# Mutating a helical minibinder against an NlpC/P60 protein

The target was an NlpC/P60 domain-containing protein from Pseudomonadota, a member of a family best known for cleaving bacterial cell wall peptides. Its site consisted mostly of loops, mixing tyrosines and leucines with arginines and lysines.

Target sequence: MSEETERALIVSEARRWIGTPYHQCADVLGAGVDCGMLLVRVFVDTGLCVPFDPRPYASDWHLHRSEERYLGFVFDRCREVDVPGPGDIVVFKYGRCYAHGGIITKTDPLTFVHAYSLARAVIEERLGQNAQLDQAKRSRRFFSYWASEDKETS

Starting binder, 85 residues: GLMEKVEKILDEIEELHEKVSKSGKVDEDDKIELEMLNVEAYDLIEDLEDEGISPEKSAKLKEKLDKKLDKLAEAMEKAEEKENQ

Backbone model:
Amino acid sequence: MSEETERALIVSEARRWIGTPYHQCADVLGAGVDCGMLLVRVFVDTGLCVPFDPRPYASDWHLHRSEERYLGFVFDRCREVDVPGPGDIVVFKYGRCYAHGGIITKTDPLTFVHAYSLARAVIEERLGQNAQLDQAKRSRRFFSYWASEDKETS
Amino acid sequence: GLMEKVEKILDEIEELHEKVSKSGKVDEDDKIELEMLNVEAYDLIEDLEDEGISPEKSAKLKEKLDKKLDKLAEAMEKAEEKENQ
Repeated sequence: MSEETERALIVSEARRWIGTPYHQCADVLGAGVDCGMLLVRVFVDTGLCVPFDPRPYASDWHLHRSEERYLGFVFDRCREVDVPGPGDIVVFKYGRCYAHGGIITKTDPLTFVHAYSLARAVIEERLGQNAQLDQAKRSRRFFSYWASEDKETS
Repeated sequence: GLMEKVEKILDEIEELHEKVSKSGKVDEDDKIELEMLNVEAYDLIEDLEDEGISPEKSAKLKEKLDKKLDKLAEAMEKAEEKENQ
């Protein structure tokens, strides 16, 4: 399966989750999910990633006590990129560490799906339209499942 | 100034801690407030770093913030346990 087709599968799967209520540590379509488990479910259920479960992990109550690894499985399985494409992952510095993330669905304008506590649900929104995530100083980084040292030609 | 804003956030964390401890109740708005106080305080401390406070002063502010957030989170956990009795 081509990378382009795999990216389309990820985007399509991520969008199925829109409207699922936000619930910490949950991973059930239509019933509940958090930002981390959304990423896991989308990549595992499409067959791109070998099944794994990062739980139990620290609850959102422990954002200030967490090490910088709340989304560690992203950092372990993906490579950072400067320019994201559909299916890539955005993460935000959110409190002490990179504690929030979502899946890029569209690049012009940059648009992503995320399970977001303030919205109490999975939503899709444009980058630049969220008062808390899009403050000028808030660091954000992009990661790609398809970018690896073995796959890069340059 | 930015330091005054950080101190205000630290005070708000203590006020929420007192509210939760006294009532023994916590709702979703309280949990969201905790998250936002955490995020806003760290944003302000980063702004202070950009203005040139020393790494030592920054670390002490973060330590003070983390201790207050820990106490508030513990109070919220206790309140949730009582609500489930």

The binder's second helix made most of the initial contacts, with support from the third. Nothing was measured at the bench: every structure was predicted, and every effect was judged from the modelled interface. Each mutant of the binder was compared with its parent, the best design up to that point.

## 1. p.Val39Phe

Val39, midway along binder helix 2, rested against target Tyr94. The phenylalanine mutant ranked lower and was dropped. It could not be placed reliably on the target, so crowding by the larger ring was only a plausible explanation.

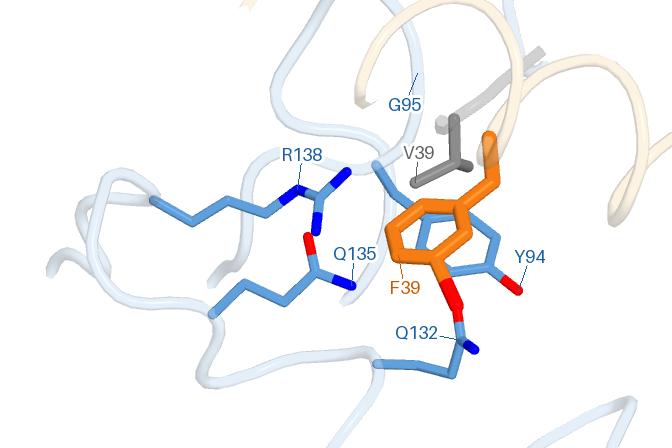
The p.Val39Phe site is shown with the old side chain in gray, the new one in orange, and target residues including Tyr94, Gln132 and Arg138 in blue. Each close-up shows one of several predicted models, with close polar atoms joined by dashes; only those that persist from model to model count as bonds in the text.

## 2. p.Ile32Tyr + p.Asp43Ile + p.Asp47Thr

In helix 2, Ile32 lay against target Leu118 and Arg120, while Asp43 and Asp47 formed salt bridges with target Arg138 and Lys137, respectively. Predicted affinity fell sharply, and the parent stayed. No dependable pose emerged. Added bulk at 32 or lost charge pairing could have contributed, but the mutations could not be separated.

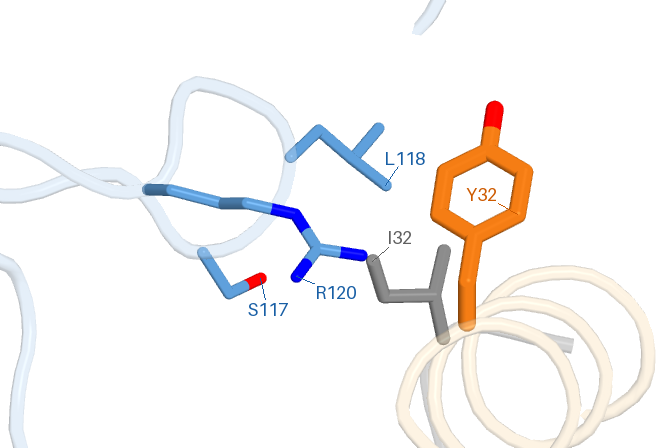
The p.Ile32Tyr mutation is laid onto the parent's pose beside target Ser117, Leu118 and Arg120.

## 3. p.Val26Asp + p.Asp47Gly + p.Glu77Asp

The binder's loop residue Val26 had no persistent target contact, Asp47 paired with target Lys137, and Glu77 in helix 3 grazed target His62. The combination was predicted to be very damaging and was discarded. Its binding geometry was uncertain, although glycine may have weakened helix 2, since its flexible backbone makes helix formation costly.

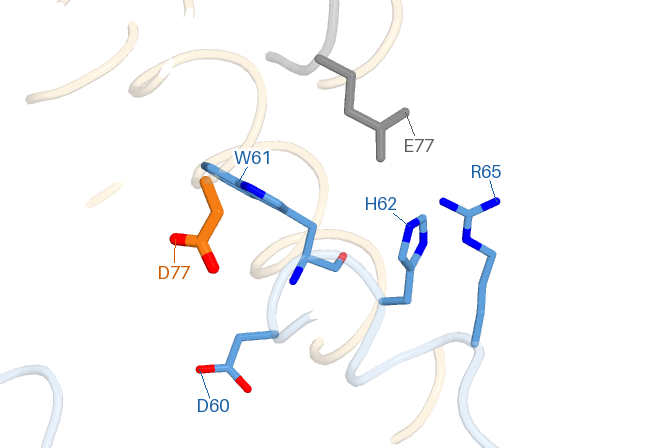
The p.Glu77Asp mutation is superimposed on the parent's pose near target Asp60, Trp61, His62 and Arg65.

## 4. p.Val39Thr

Threonine kept the branched shape of the valine facing target Tyr94 but exchanged a methyl for a hydroxyl. The mutant was predicted to bind worse, leaving the parent in place. Again there was no trustworthy pose. Together with the phenylalanine result, this suggested a preference for a side chain both compact and nonpolar.

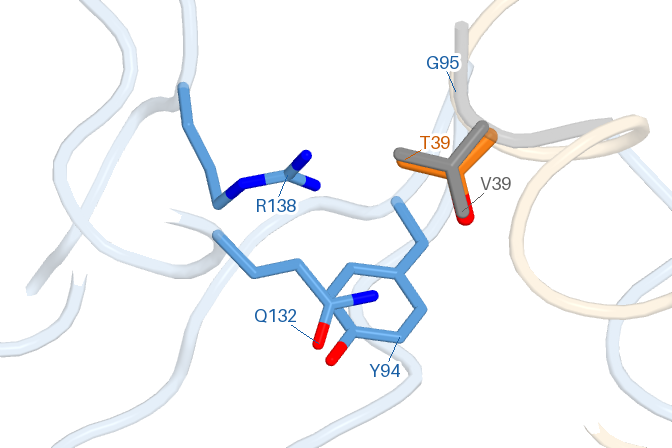
Target Tyr94, Gly95, Gln132 and Arg138 are drawn around p.Val39Thr.

## 5. p.Glu46Tyr

Glu46, late in helix 2, formed a salt bridge with target Lys93. Tyrosine was predicted to be advantageous, and this mutant became the parent. Tyr46 hydrogen-bonded to the backbone of target Gly95. Elsewhere, binder Ile32 gained contact with target Ser117, while binder Met36 lost target Gln132. A ring with a polar tip may have fitted these loops better than a flexible, strongly hydrated carboxylate.

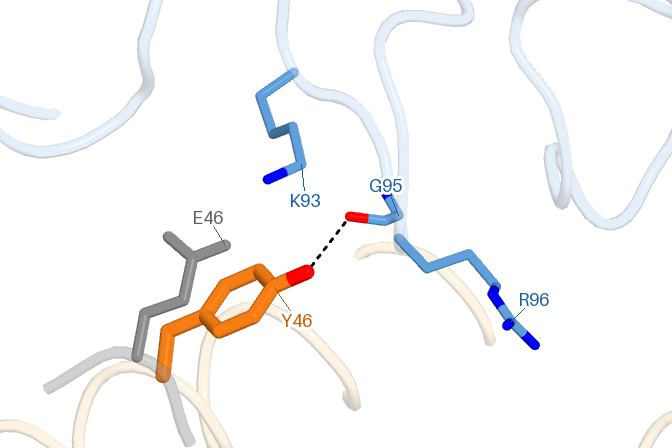
The p.Glu46Tyr mutation appears with target Lys93, Gly95 and Arg96.

## 6. p.Glu28Asp + p.Val39Ala + p.Tyr46Leu

Glu28, early in helix 2, only brushed target Tyr22, His23 and Gln24; Val39 met target Tyr94, and Tyr46 bonded to target Gly95. This mutant ranked far lower and was set aside. Asp28 hydrogen-bonded to target His23, Ala39 still reached Tyr94, and Leu46 lay against target Lys137. Losing the tyrosine, shrinking the valine and shortening the acid were all possible causes.

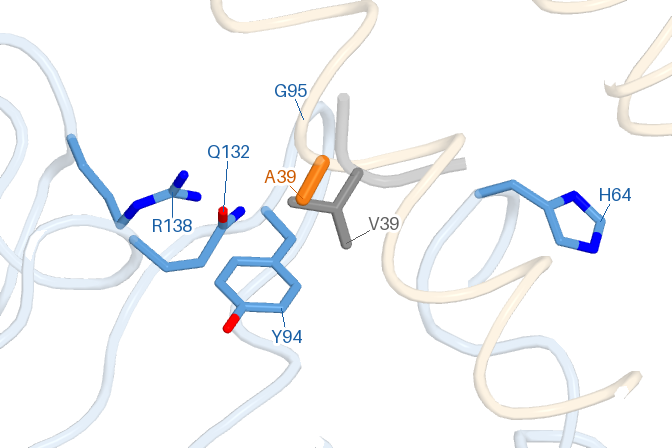
The view of p.Val39Ala includes target His64, Tyr94, Gln132 and Arg138.

## 7. p.Ala73Gly

Ala73 in helix 3 made glancing contact with target His62. Glycine was predicted to be tolerated, ranking about level with the parent, which was retained. The marginal contact persisted, suggesting that the methyl group contributed little.

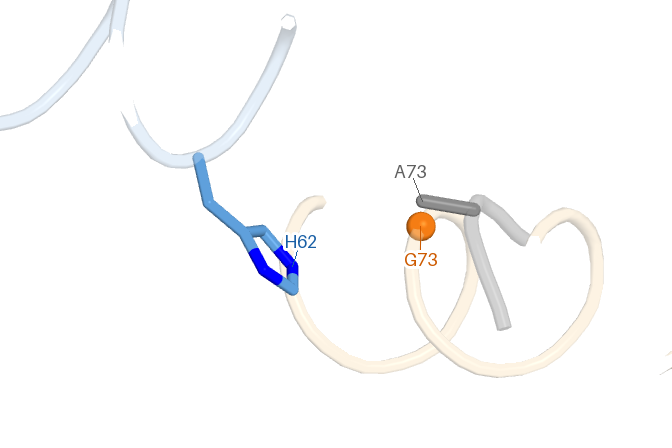
The p.Ala73Gly site is shown next to target His62.

## 8. p.Asp70Glu

Asp70 linked helix 3 to target Arg65 through a salt bridge. With glutamate, predicted affinity fell, so the parent stood. Glu70 had no lasting target contact, and binder Met36 came away from target Tyr94. Because the charge was unchanged, the extra methylene probably put the carboxylate in a less useful place.

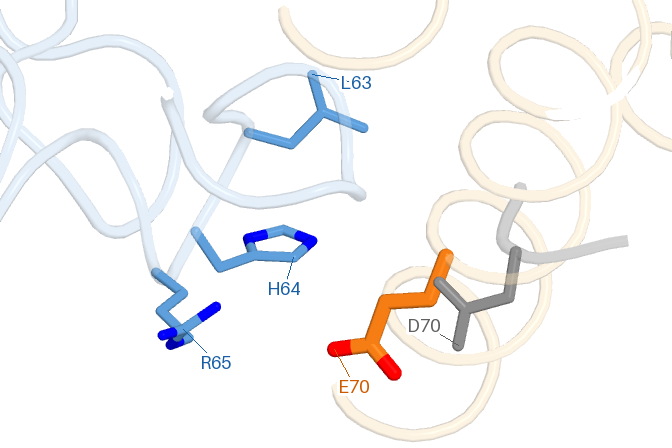
Target Leu63, His64 and Arg65 accompany p.Asp70Glu.

## 9. p.Glu28Asp + p.Tyr42Glu + p.Glu77Lys

Tyr42 in helix 2 lay across target Gly95 and Arg96. Binder Glu28 skimmed target residues 22 to 24, and binder Glu77 skimmed target Ser59. The set was expected to reduce affinity greatly and was not kept.

New polar contacts nevertheless appeared: Asp28 bonded to target His23, Glu42 paired with target Arg96, and binder Glu35 bonded to target Tyr22 and Gln24. Lys77 stayed peripheral. These gains may not have repaid the missing aromatic ring, or the lost contacts of binder Met36 and Tyr46 with target Tyr94 and Gly95.

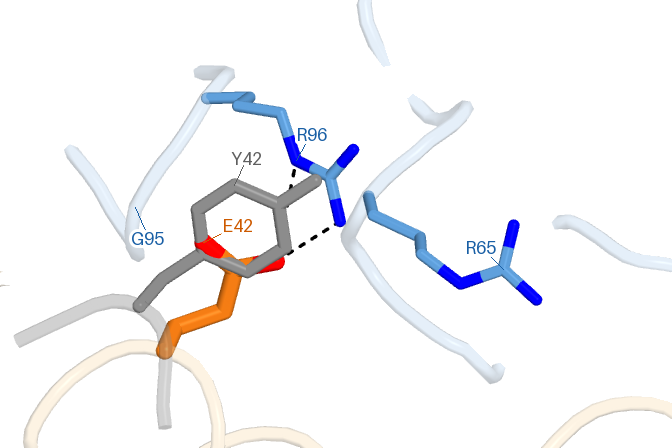
The p.Tyr42Glu mutation is drawn with target Arg65, Gly95 and Arg96.

## 10. p.Glu28Met + p.Asp47Glu + p.Met76Gln

Glu28 sat at the fringe of the target's Tyr22 loop, Asp47 paired with target Lys137, and Met76 in helix 3 had no stable target partner. The mutant ranked higher, and all three mutations were carried forward. Met28 settled against target Tyr22 and Arg120, Glu47 scarcely reached Lys137, and Gln76 remained unengaged. Methionine's nonpolar contact was the likeliest benefit, though this mutant did not isolate it.

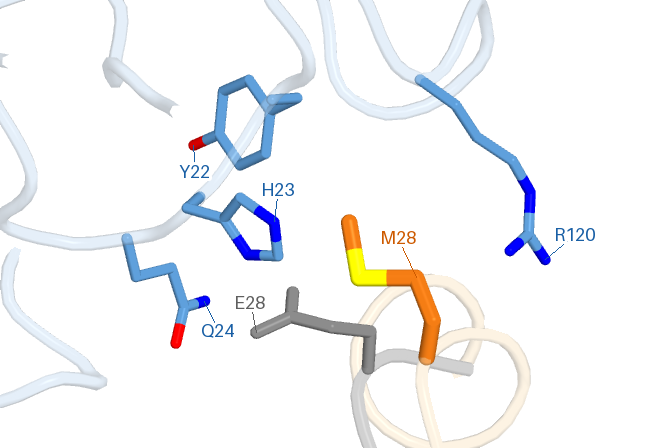
Target Tyr22, His23, Gln24 and Arg120 are shown around p.Glu28Met.

## 11. p.Ile32Gln

In the new parent, Ile32 nestled against target Ser117 and Arg120. The glutamine mutant was predicted to bind far worse and was dropped. Gln32 hydrogen-bonded to the Ser117 backbone, but the binder shifted and its Asp70 lost the bridge to target Arg65. Nonpolar packing here probably helped seat the helix in a way that a hydrogen bond could not.

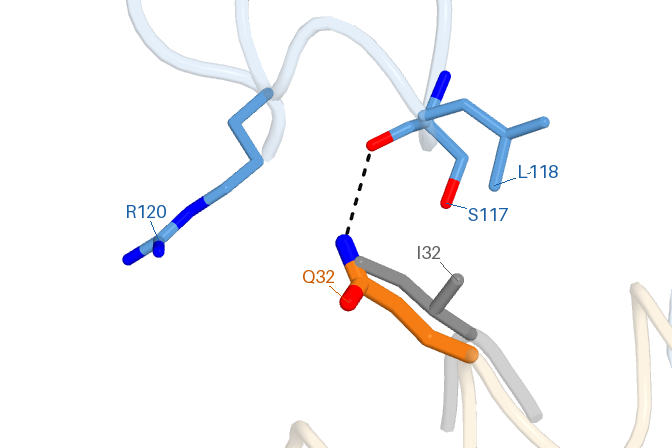
The p.Ile32Gln mutation appears beside target Ser117, Leu118 and Arg120.

## 12. p.Leu34Arg + p.Asp66Ser + p.Asp70Glu

Leu34 in helix 2 touched target Leu63, while Asp66 and Asp70 in helix 3 bridged to target Arg96 and Arg65, respectively. Predicted affinity dropped steeply, and the parent was retained. The pose moved, and none of the new side chains held a target contact. Since p.Asp70Glu had already ranked lower alone, it probably contributed, perhaps compounded by removing an acid and adding arginine near a basic surface.

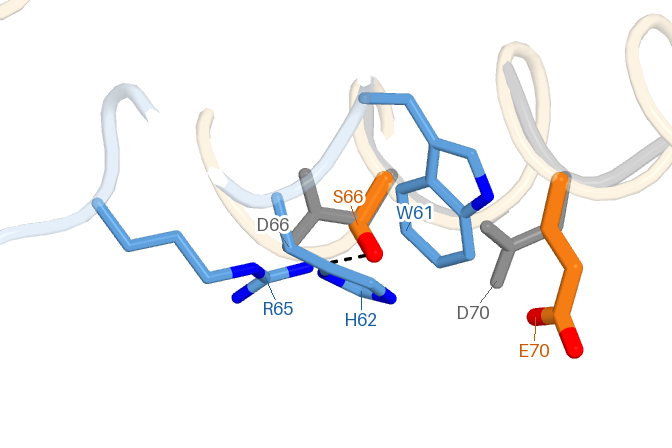
The p.Asp66Ser + p.Asp70Glu mutations are shown near target Trp61, His62 and Arg65, with the parent laid onto the new pose.

## 13. p.Lys62Asn

Binder Lys62, in helix 3, made no consistent contact with the target. Asparagine was predicted to be strongly damaging and was not adopted. It lightly touched target Arg96. Binder Lys31 and Glu35 gained hydrogen bonds to target Gln24 and His64, while Tyr46 lost its bond to target Gly95. These contacts did not explain so large a fall; asparagine's low helix propensity may have mattered.

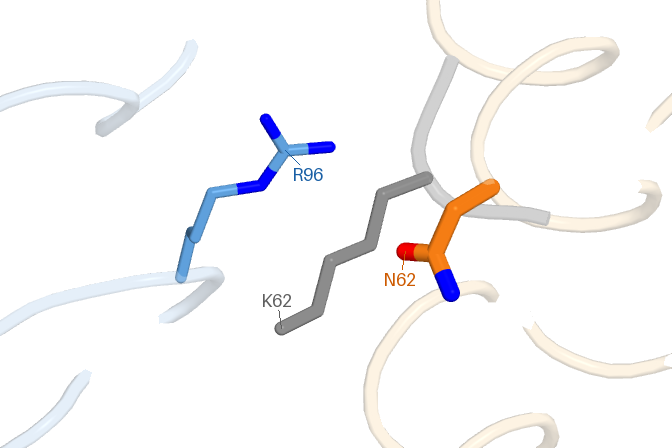
The p.Lys62Asn site is drawn with target Arg96.

## 14. p.Leu69Met

Leu69 in helix 3 leaned on target Leu63. The methionine mutant ranked far below the parent and was discarded. Met69 hardly reached Leu63, and the binder lost Tyr42's contact with target Arg96, Tyr46's bond to target Gly95 and Asp70's bridge to target Arg65. Leucine's branched shape may have braced this side of the interface better than a flexible chain.

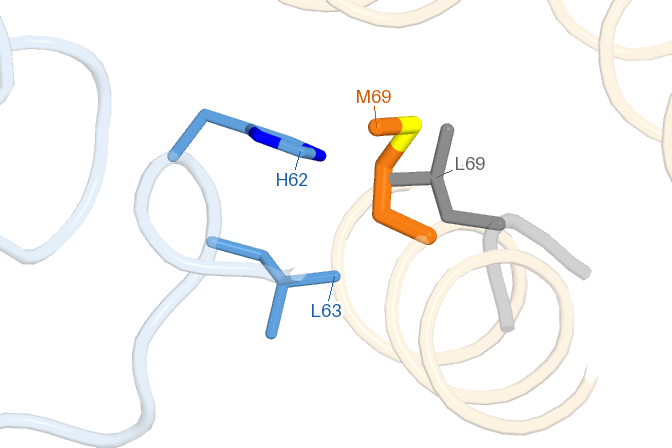
Target His62 and Leu63 are shown beside p.Leu69Met.

## 15. p.Met28Asp

Met28 rested on target Tyr22 and Arg120. Aspartate was expected to reduce affinity substantially, so methionine stayed. Asp28 merely grazed target His23, and binder Asp70 lost its bridge to target Arg65, although Val39 gained contact with target Gln132. This single mutation supported the inference that position 28 benefited from nonpolar reach, consistent with the low ranks of both earlier Asp28 mutants.

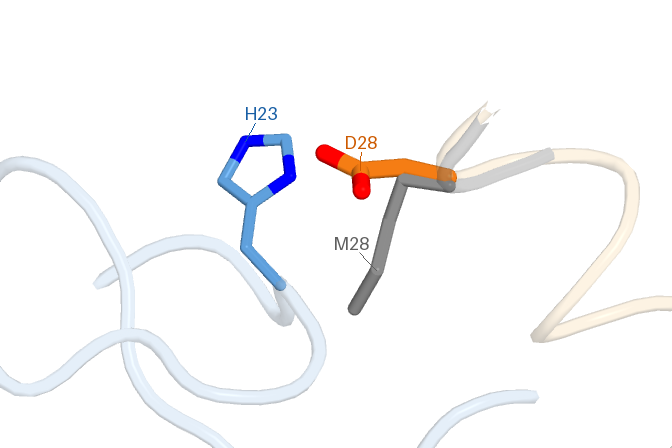
The p.Met28Asp mutation appears near target His23, with the parent superimposed on the new pose.

## 16. p.Asp43Asn

Asp43 formed a salt bridge with target Arg138, and asparagine preserved its size without the charge. Predicted affinity rose, making this mutant the parent. Asn43 hydrogen-bonded to Arg138 and the backbone of target Gln132, and touched target Gln135. An amide can donate as well as accept hydrogen bonds, which probably suited these partners.

Binder Met28 also gained contact with target His23 and Gln24. Binder Tyr42, Tyr46 and Asp70 lost their respective links to target Arg96, Gly95 and Arg65, so those losses alone were unlikely to explain the earlier falls.

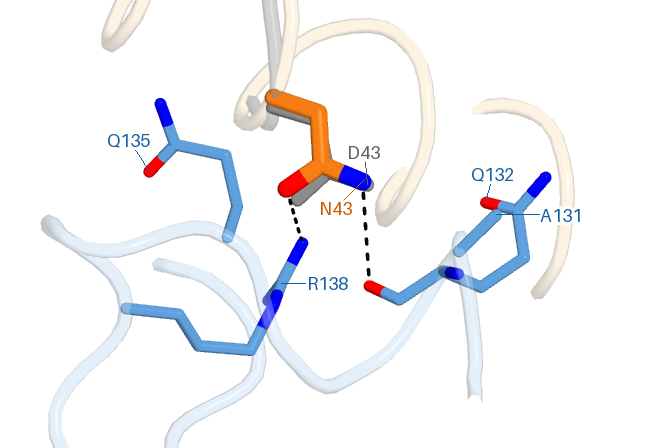
The p.Asp43Asn mutation is shown with target Ala131, Gln132, Gln135 and Arg138, with the parent laid onto the new pose.

## 17. p.Asp30Glu + p.Lys57Glu + p.Ala73Gly

Neither Asp30 in helix 2 nor Lys57 in helix 3 steadily engaged the target, whereas Ala73 now lay against target Asp60. The combination was expected to enhance affinity and was kept. Both glutamates stayed off the interface, and Gly73 only brushed target Asp60 and Leu63. Binder Gln76 gained a hydrogen bond to target Ser59 and Glu77 met target Asp60, while binder Asn38 lost target Leu63.

Removing the methyl may have let helix 3 settle closer. However, the same mutation had been neutral in an earlier parent, so no single change could take the credit.

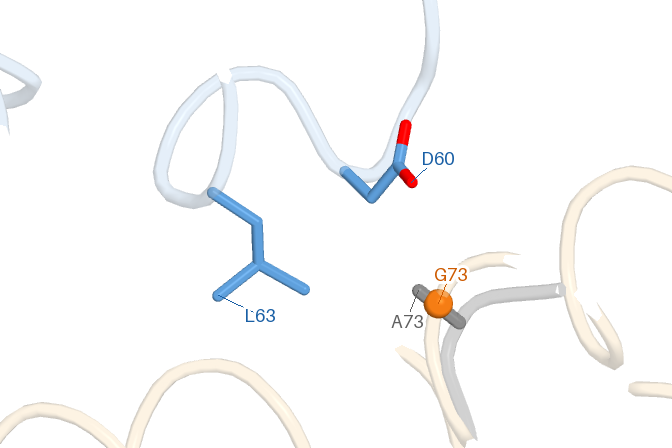
Target Asp60 and Leu63 are drawn next to p.Ala73Gly.

## The resulting design

Mutant 17 was the best overall and ranked far above the start. It carried p.Glu28Met + p.Asp30Glu + p.Asp43Asn + p.Glu46Tyr + p.Asp47Glu + p.Lys57Glu + p.Ala73Gly + p.Met76Gln, and its interface was predicted with confidence.

Final sequence: GLMEKVEKILDEIEELHEKVSKSGKVDMDEKIELEMLNVEAYNLIYELEDEGISPEESAKLKEKLDKKLDKLGEAQEKAEEKENQ

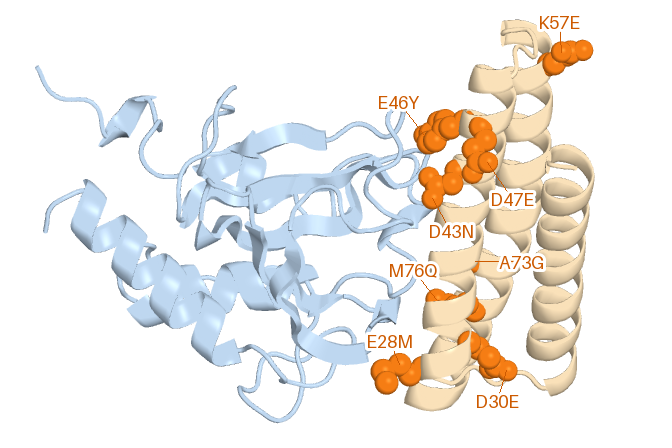
The whole final complex shows the target in pale blue and the binder in pale orange, with side chains that differ from the start as orange spheres.

## What the predictions favored

Along binder helix 2, the predictions favored a nonpolar strip: a long methionine at 28 by target His23, isoleucine at 32 against target Tyr22, Ser117 and Arg120, and a compact valine at 39 on target Tyr94. Further along, they preferred a neutral amide at 43, bonding to target Gln132 and Arg138, and tyrosine at 46, which finally lay against target Gln135, Lys137 and Arg138. Binder Tyr42 stayed on target Gly95, though it was never mutated alone. Binder Asp29 and Glu35 bonded to target Arg120 and Ser117 but went untested.

On helix 3, the favored arrangement put leucine at 69 against target Leu63 and short acids at 66 and 70 facing target Arg96 and Arg65, with the clearer evidence for Asp70.

The predictions argued against aspartate at 28, glutamine at 32, a bulky or polar residue at 39, and asparagine at binder position 62. Even conservative swaps at 69 and 70 were disfavored, and new hydrogen bonds did not rescue mutants that gave up well-fitted nonpolar side chains.